# Mutating a nanobody against a FixG immunoglobulin-like domain

The surface this nanobody covers is a face of beta strands, where hydrophobic and aromatic side chains lie close to several arginines, together with a short adjoining loop. It belongs to a FixG C-terminal immunoglobulin-like domain-containing protein from an unclassified Hoeflea.

Target sequence: MNYLTIDNTGANTAEIEIQTGDSTVQHYINPEKSYETGQGYLFTLRSAEGGDLTVDISNTSEQLIHHVYIASASVTRRQRALMPGQRRTVRINGDDRFVLLPVGSREE

Starting nanobody: EVQLVESGGGLVQPGGSLRLSCTTSTSLSRLFYVGWYRQAPGKQRELVASIFRGGVTDYADSMKGRFTISRDNARNTVFLEMNNLTTEDTAVYYCNAHDLYSDDEDDGYWGQGTQVTVSS

Predicted structure:
Amino acid sequence: MNYLTIDNTGANTAEIEIQTGDSTVQHYINPEKSYETGQGYLFTLRSAEGGDLTVDISNTSEQLIHHVYIASASVTRRQRALMPGQRRTVRINGDDRFVLLPVGSREE
Amino acid sequence: EVQLVESGGGLVQPGGSLRLSCTTSTSLSRLFYVGWYRQAPGKQRELVASIFRGGVTDYADSMKGRFTISRDNARNTVFLEMNNLTTEDTAVYYCNAHDLYSDDEDDGYWGQGTQVTVSS
């Protein structure tokens, strides 16, 4: 049910894109709003209009590990994974994408 | 340590096609991410296309419709198919990969690059 909870604590609207199998779902998260996601294969968070983002991201799953990357125009950089139950404040500039890839223990 | 070897570059006429290969020293199932970047003389390195574990792909906007990233797990190889090439595609193309099991923050592993030259 619950993969991630995203709280937009910054001044700019975030867009989360979720790969859900054959399709992709997009959702906007306005300042001071939150969004809870269900199942997805890949989660991409970006600035909807180019301003910097500050968000709190919680891995609300019981078992999934979210492997985390920041993808810029010139490099994709690994970040520390977000373990079940962990919460992290993330700042990304308006040109970057914050990418989360959930991996279940049974898929390893 | 993962080693990446790019191949398939060369000289091609405008409008032509090339397929680049990135062969990895480990099984692709151990990689979360493989991406192609390019750097032209005097320009910053830029993302071309990437493929994540599970098959999800991402493309730079300027590459959409012309380039295709794919993989062959049996051969430990990720491909970049490039079509309708122009002189603006002339660059060194680099393969980049991230290991599934590393805990470290890093920029991943990089190959040595392969030169693509588009010229009449």

Every structure and binding outcome here is computed, and none comes from an experiment. Residues are numbered sequentially along each chain, not by an antibody scheme. Each step mutates the parent, meaning the best design so far.

## Step 1: Gly54Pro

Binder Gly54, in CDR2, makes no steady contact with the target. Introduced into this binder, Gly54Pro is a predicted improvement for binding. The proline rests against target Tyr41 and Leu101, probably supplying nonpolar surface that glycine lacks while stiffening the loop. The mutant becomes the parent.

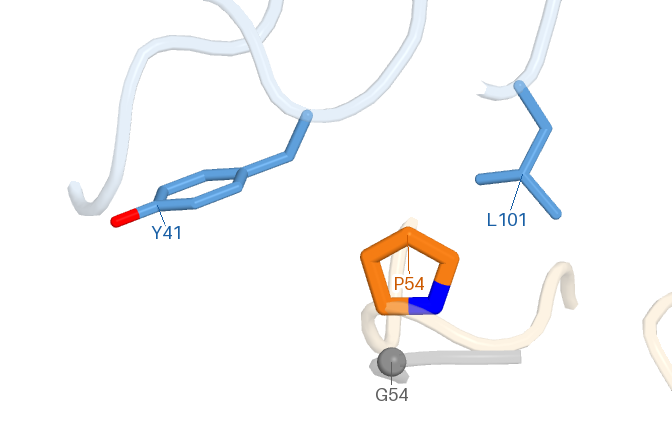
Gly54Pro beside target Tyr41 and Leu101, with the old side chain gray, the new one orange and target residues blue. In every panel, a dashed line is a polar contact in that particular model; only those that persist from model to model count as bonds in the text.

## Step 2: Leu31Phe

Binder Leu31, in CDR1, has no lasting hold on the target. With the Leu31Phe mutant, modelled binding is diminished. The phenylalanine finds no steady partner either, so contacts do not explain the loss. Leu31 stays.

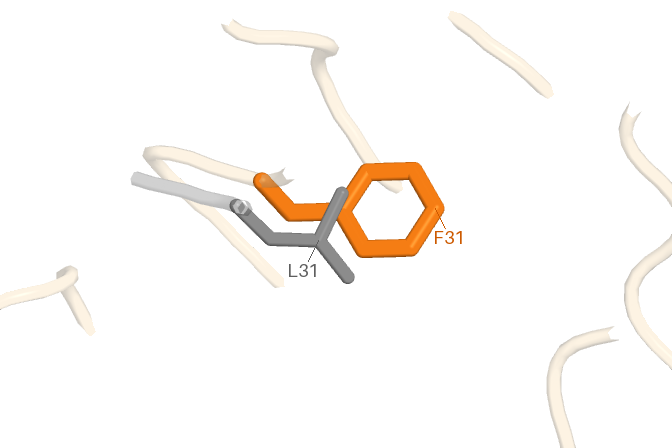
Leu31Phe, with no target residue near enough to draw.

## Step 3: Phe52Gly/Asp58Asn/Ser102Lys

In CDR2, Phe52 lies against target Leu42 and Val99, and Asp58 forms a salt bridge with target Arg97. Ser102, in CDR3, touches target Arg78. When all three change, binding drops sharply, per model, and no reliable placement emerges. Removing a ring, neutralizing an acid and putting lysine near arginine could each hurt, but their effects cannot be separated. The parent stands.

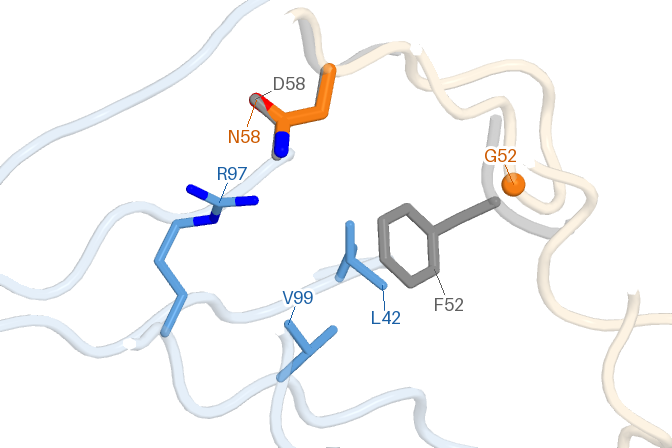
Phe52Gly and Asp58Asn laid onto the parent's pose, with target Leu42, Arg97 and Val99.

## Step 4: Asp58Val/Asp106Glu

Binder Asp58 pairs with target Arg97, while Asp106 in CDR3 makes a backbone-to-backbone hydrogen bond with target Arg78. With Asp58Val/Asp106Glu, the binder likely ranks below the parent. Its docking is uncertain. Valine cannot form a salt bridge, though the longer acid at 106 may also contribute. Neither mutation is kept.

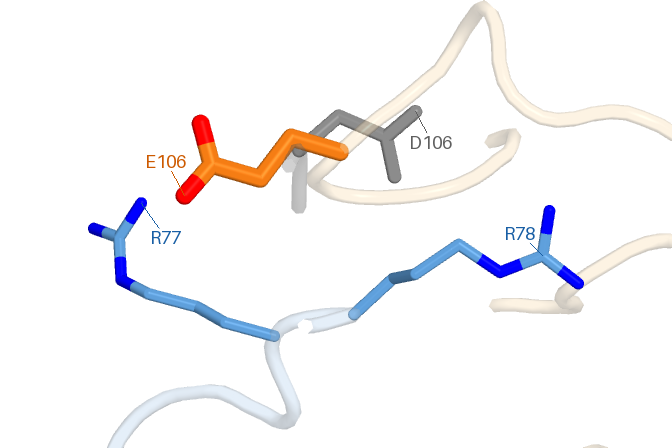
Asp106Glu with target Arg77 and Arg78.

## Step 5: Glu105Ile

Glu105, in CDR3, leans on target Gln79. Glu105Ile is a neutral change for predicted binding. Isoleucine touches Gln79 and also target Arg80, and binder Asp106 gains a salt bridge with target Arg78. The charge at 105 therefore seems dispensable, and added contacts need not mean a better design. The parent is unchanged.

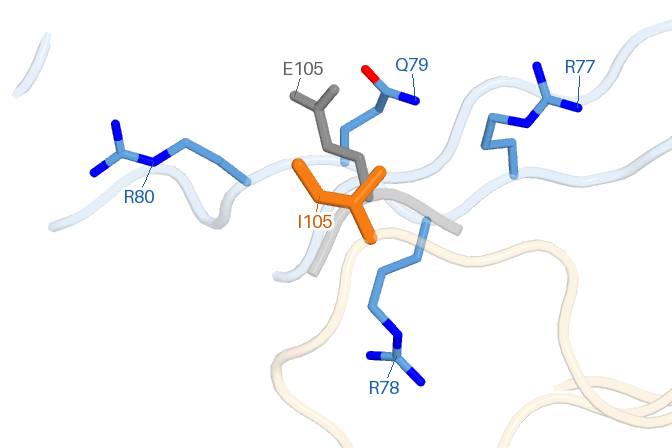
Glu105Ile alongside target Arg77, Arg78, Gln79 and Arg80.

## Step 6: Val34Thr/Glu105Pro

Val34, in CDR1, has no steady target partner, and binder Glu105 still touches target Gln79. In this double mutant, computed binding is enhanced. Thr34 stays out of the interface and Pro105 keeps the Gln79 contact, so the contacts offer no explanation. Proline may steady CDR3, but threonine could equally act from within the nanobody. Both are carried forward.

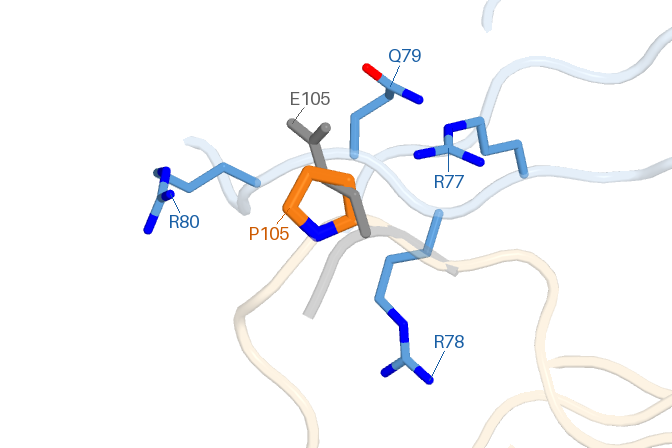
Glu105Pro alongside target Arg77, Arg78, Gln79 and Arg80.

## Step 7: Asp104Glu/Asp106Tyr

These CDR3 aspartates form salt bridges, Asp104 with target Arg80 and Asp106 with target Arg78, whose backbone it also binds. With both replaced, binding falls, per model. Glu104 now lies against Arg78. Tyr106 keeps the backbone bond, covers target Arg77 and Arg78 and hydrogen-bonds to target Gln79, while binder Leu100 reaches target His67. These gains apparently fail to make up for the lost charge pairs. The parent is retained.

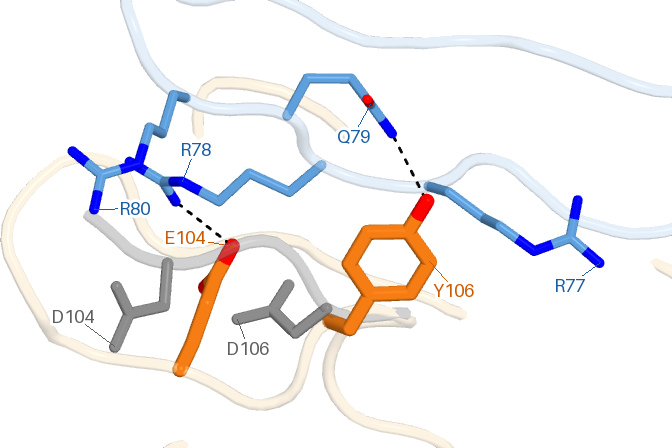
Asp106Tyr and Asp104Glu with target Arg77, Arg78, Gln79 and Arg80.

## Step 8: Tyr33Arg/Tyr101Phe

Tyr33, in CDR1, both presses against and hydrogen-bonds to target Thr76. The binder's Tyr101, in CDR3, has no steady contact. This mutant likely ranks far below the parent, and its position on the target is unresolved. Tyr33Arg is the more natural suspect, since it trades a contacting ring for a positive charge near an arginine-rich strand, but it is not tested alone. Both mutations are dropped.

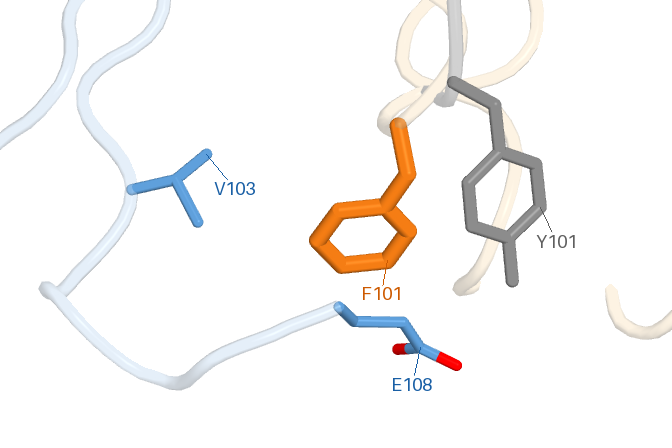
Tyr101Phe with target Val103 and Glu108.

## Step 9: Tyr33Ser/Asp99Glu/Asp104Glu

Binder Tyr33 holds target Thr76. In CDR3, Asp99 meets target Arg78 through a backbone hydrogen bond and a salt bridge, and Asp104 pairs with target Arg80. Together, these mutations are a large predicted setback for binding, leaving no trustworthy pose. Both acids keep their charge, so the lost ring or the altered side-chain reach may be responsible. The parent stays.

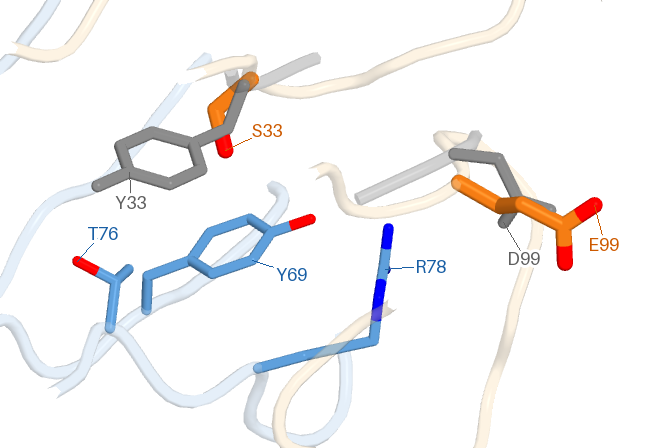
Asp99Glu and Tyr33Ser with target Tyr69, Thr76 and Arg78.

## Step 10: Ser102Gly/Asp104Asn

Binder Ser102 has a backbone hydrogen bond with target Arg78, and Asp104 has its salt bridge to target Arg80. The mutant shows diminished binding in the prediction. Both new residues only graze Arg78, although binder Leu100 picks up a backbone hydrogen bond to it. A looser loop, the missing charge or both could account for this. Neither change is kept.

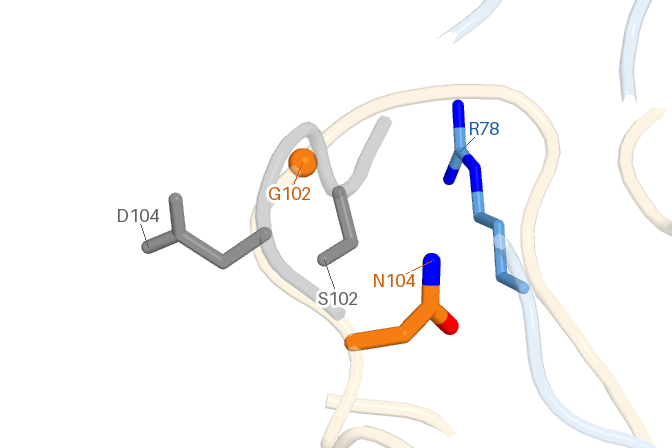
Asp104Asn and Ser102Gly near target Arg78, with the parent laid onto the new pose.

## Step 11: Phe52Trp/Asp103Ser/Asp104Leu

In the current parent, Phe52 sits among target Leu42, Tyr69, Val99 and Leu101. In CDR3, Asp103 brushes target Arg80 and Asp104 forms a salt bridge with it. With these mutations, binding rises sharply, per model.

Trp52 keeps the phenylalanine's partners and extends to target Thr76. Ser103 makes a backbone hydrogen bond with target Arg78, and binder Ser102 also hydrogen-bonds to that arginine. Leu104 has no steady contact, and the binder loses Asp99's backbone bond to Arg78 and Asp107's salt bridge to target Arg77.

The larger ring may fill the hydrophobic patch better, or CDR3 may settle more favorably, and the credit cannot be divided. The Arg80 salt bridge, at least, appears expendable in this combination. All three mutations enter the parent.

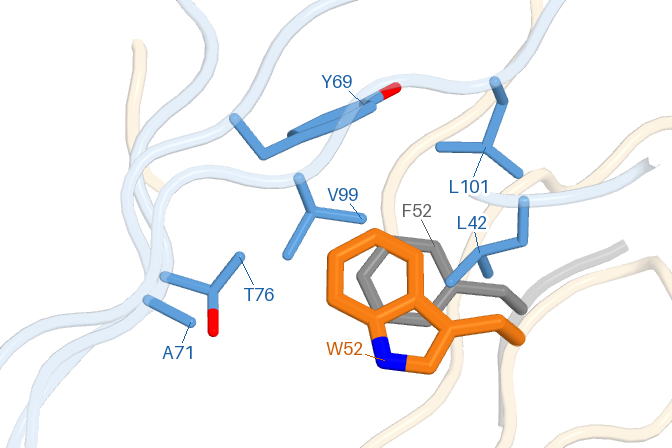
Phe52Trp among target Leu42, Tyr69, Ala71, Thr76, Val99 and Leu101.

## Step 12: Tyr33His/Asp58Gln/Asp107Glu

Binder Tyr33 bonds to target Thr76, Asp58 pairs with target Arg97, and Asp107 in CDR3 rests on target Val75 and Arg77. With all three replaced, the binder likely ranks far below the parent. The nanobody shifts: His33 has no steady contact, and Gln58 and Glu107 only skim the surface. Binder Pro54 leaves target Leu42, and Ser102 and Ser103 lose their bonds to target Arg78. Weakening several anchors at once probably unseats the rest. The parent stands.

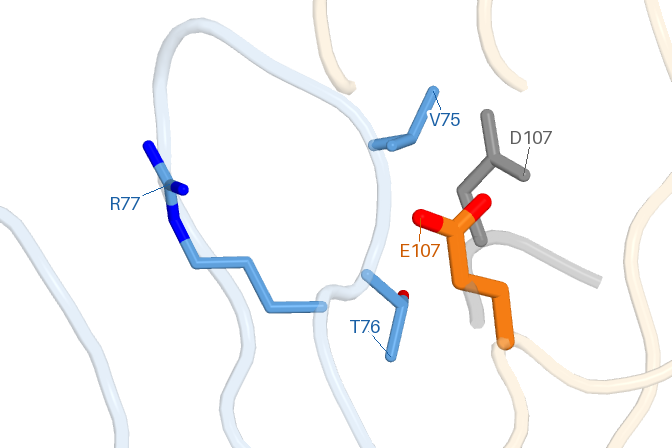
Asp107Glu with target Val75, Thr76 and Arg77.

## Step 13: Leu100Trp/Ser102Ile

In CDR3, Leu100 lightly touches target His67, and Ser102 hydrogen-bonds to target Arg78. Leu100Trp/Ser102Ile is a major setback for modelled binding, with no dependable docked structure. Isoleucine lacks serine's hydroxyl, and either larger side chain might crowd the loop. Both are discarded.

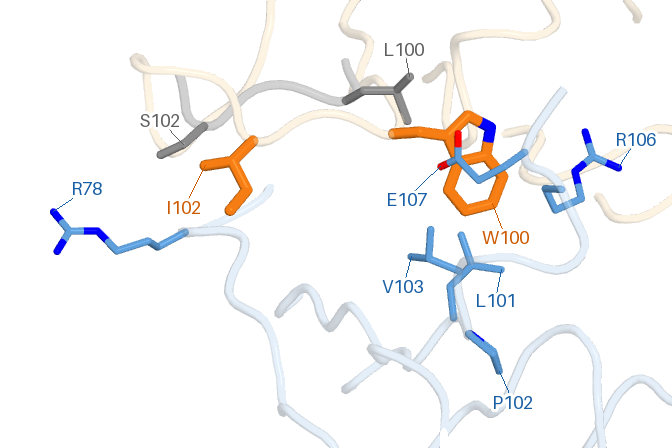
Leu100Trp and Ser102Ile with target Arg78, Leu101, Pro102, Val103, Arg106 and Glu107.

## Step 14: Phe32Arg/Tyr101Leu

Phe32, in CDR1, nestles against target His67, Tyr69 and Val103, while binder Tyr101 has no steady partner. In this mutant, predicted binding is greatly diminished. The pose moves, leaving Arg32 just touching target Leu101 and Glu107, and binder Leu101 grazing target His66. Binder Pro54 loses target Tyr41 and Leu42, and binder His98 loses target Thr76. Arginine plausibly suits the ring's largely nonpolar seat poorly, though Tyr101Leu may share the blame. The parent is kept.

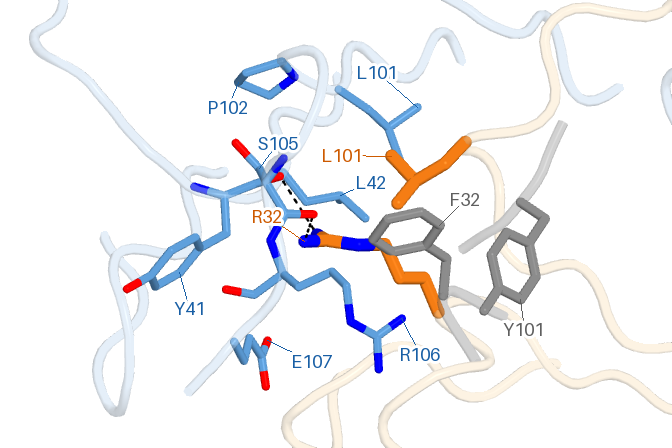
Phe32Arg and Tyr101Leu, with the parent laid onto the new pose, near target Tyr41, Leu42, Leu101, Pro102, Ser105, Arg106 and Glu107.

## Step 15: Asp58Glu/His98Arg/Tyr101Val

Binder Asp58 pairs with target Arg97. His98, in CDR3, contacts target Tyr69, Thr76 and Arg77 and hydrogen-bonds to the Thr76 backbone. Binder Tyr101 makes no steady contact. With all three mutated, binding falls steeply, per model, and the placement is unreliable. Arg98 may be repelled by the target's arginines, but the other changes could matter too. None is adopted.

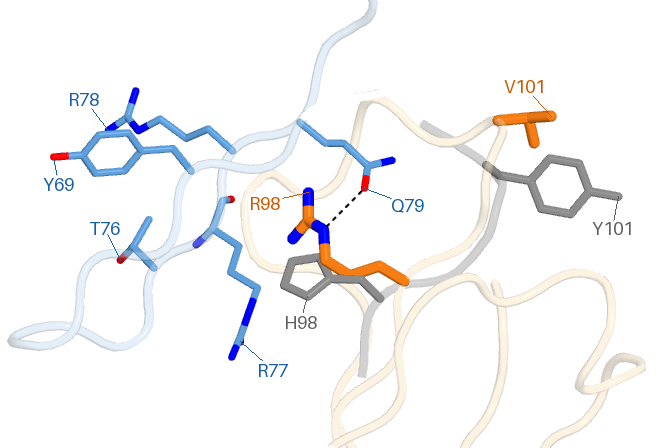
His98Arg and Tyr101Val with target Tyr69, Thr76, Arg77, Arg78 and Gln79.

## Step 16: Trp52His

Binder Trp52 spans target Leu42, Tyr69, Thr76, Val99 and Leu101. With Trp52His, the binder likely ranks far below the parent. Histidine gains a hydrogen bond to Tyr69 but loses Thr76 and Val99. As the pose shifts, binder Phe32, Pro54 and His98 lose target His67, Leu42 and Tyr69, respectively. This single mutation suggests that the patch needs a large nonpolar ring, for which a hydrogen bond is a poor substitute. Trp52 stays.

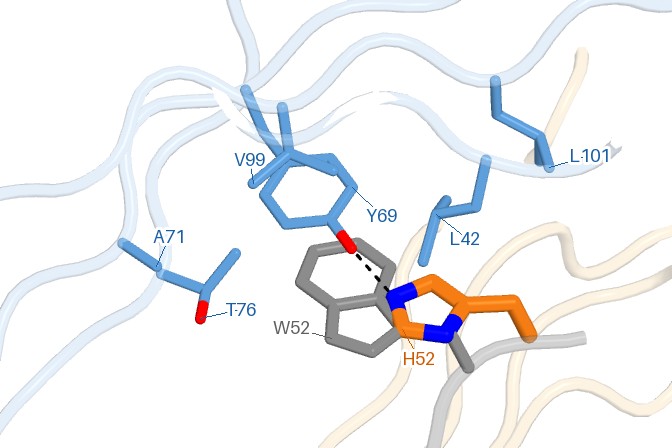
Trp52His among target Leu42, Tyr69, Ala71, Thr76, Val99 and Leu101.

## The final design

The best design comes from step 11 and carries Val34Thr/Phe52Trp/Gly54Pro/Asp103Ser/Asp104Leu/Glu105Pro. It is predicted to bind far better than the starting nanobody, with a confidently modelled interface.

Final nanobody: EVQLVESGGGLVQPGGSLRLSCTTSTSLSRLFYTGWYRQAPGKQRELVASIWRPGVTDYADSMKGRFTISRDNARNTVFLEMNNLTTEDTAVYYCNAHDLYSSLPDDGYWGQGTQVTVSS

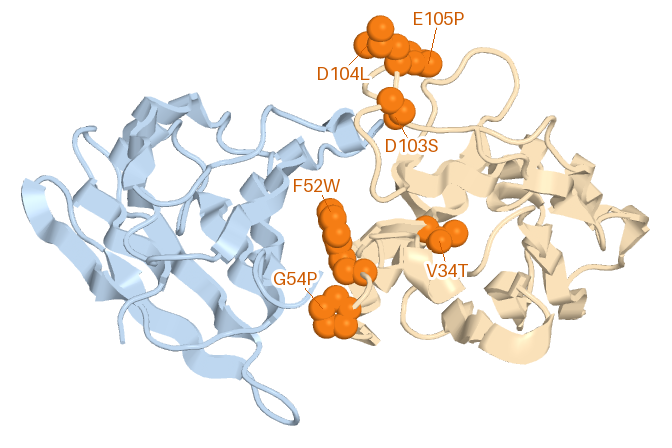
The final complex, with the target pale blue, the binder pale orange and side chains that differ from the start as orange spheres.

## What this target wants from a binder

The predictions favor nonpolar cover for the strand face: a large aromatic at binder position 52, best of all tryptophan among those tried, and proline at 54 against target Tyr41, Leu42 and Leu101. Single mutations support both choices. Binder Val56 and Phe32 extend this cover.

Around target Thr76, the predictions favor keeping binder Tyr33 and His98, whose rings combine packing with hydrogen bonding, although neither is mutated alone. Framework residues Tyr37, Arg45 and Leu47, never varied here, hold the target's Ala73 to Val75 loop.

The target's arginines appear to suit selectively placed acids and small polar residues: binder Asp58 for Arg97, Asp106 with Ser102 and Ser103 for Arg78, and Asp107 against Arg77. The top design needs no acid at 103, 104 or 105.

The predictions argue against a small residue at 52 and phenylalanine at 31. Less certainly, because the mutations come in groups, they also disfavor positive charges at 32, 33, 98 or 102, extra bulk at 100 and 102, and replacing Asp58 or Asp106.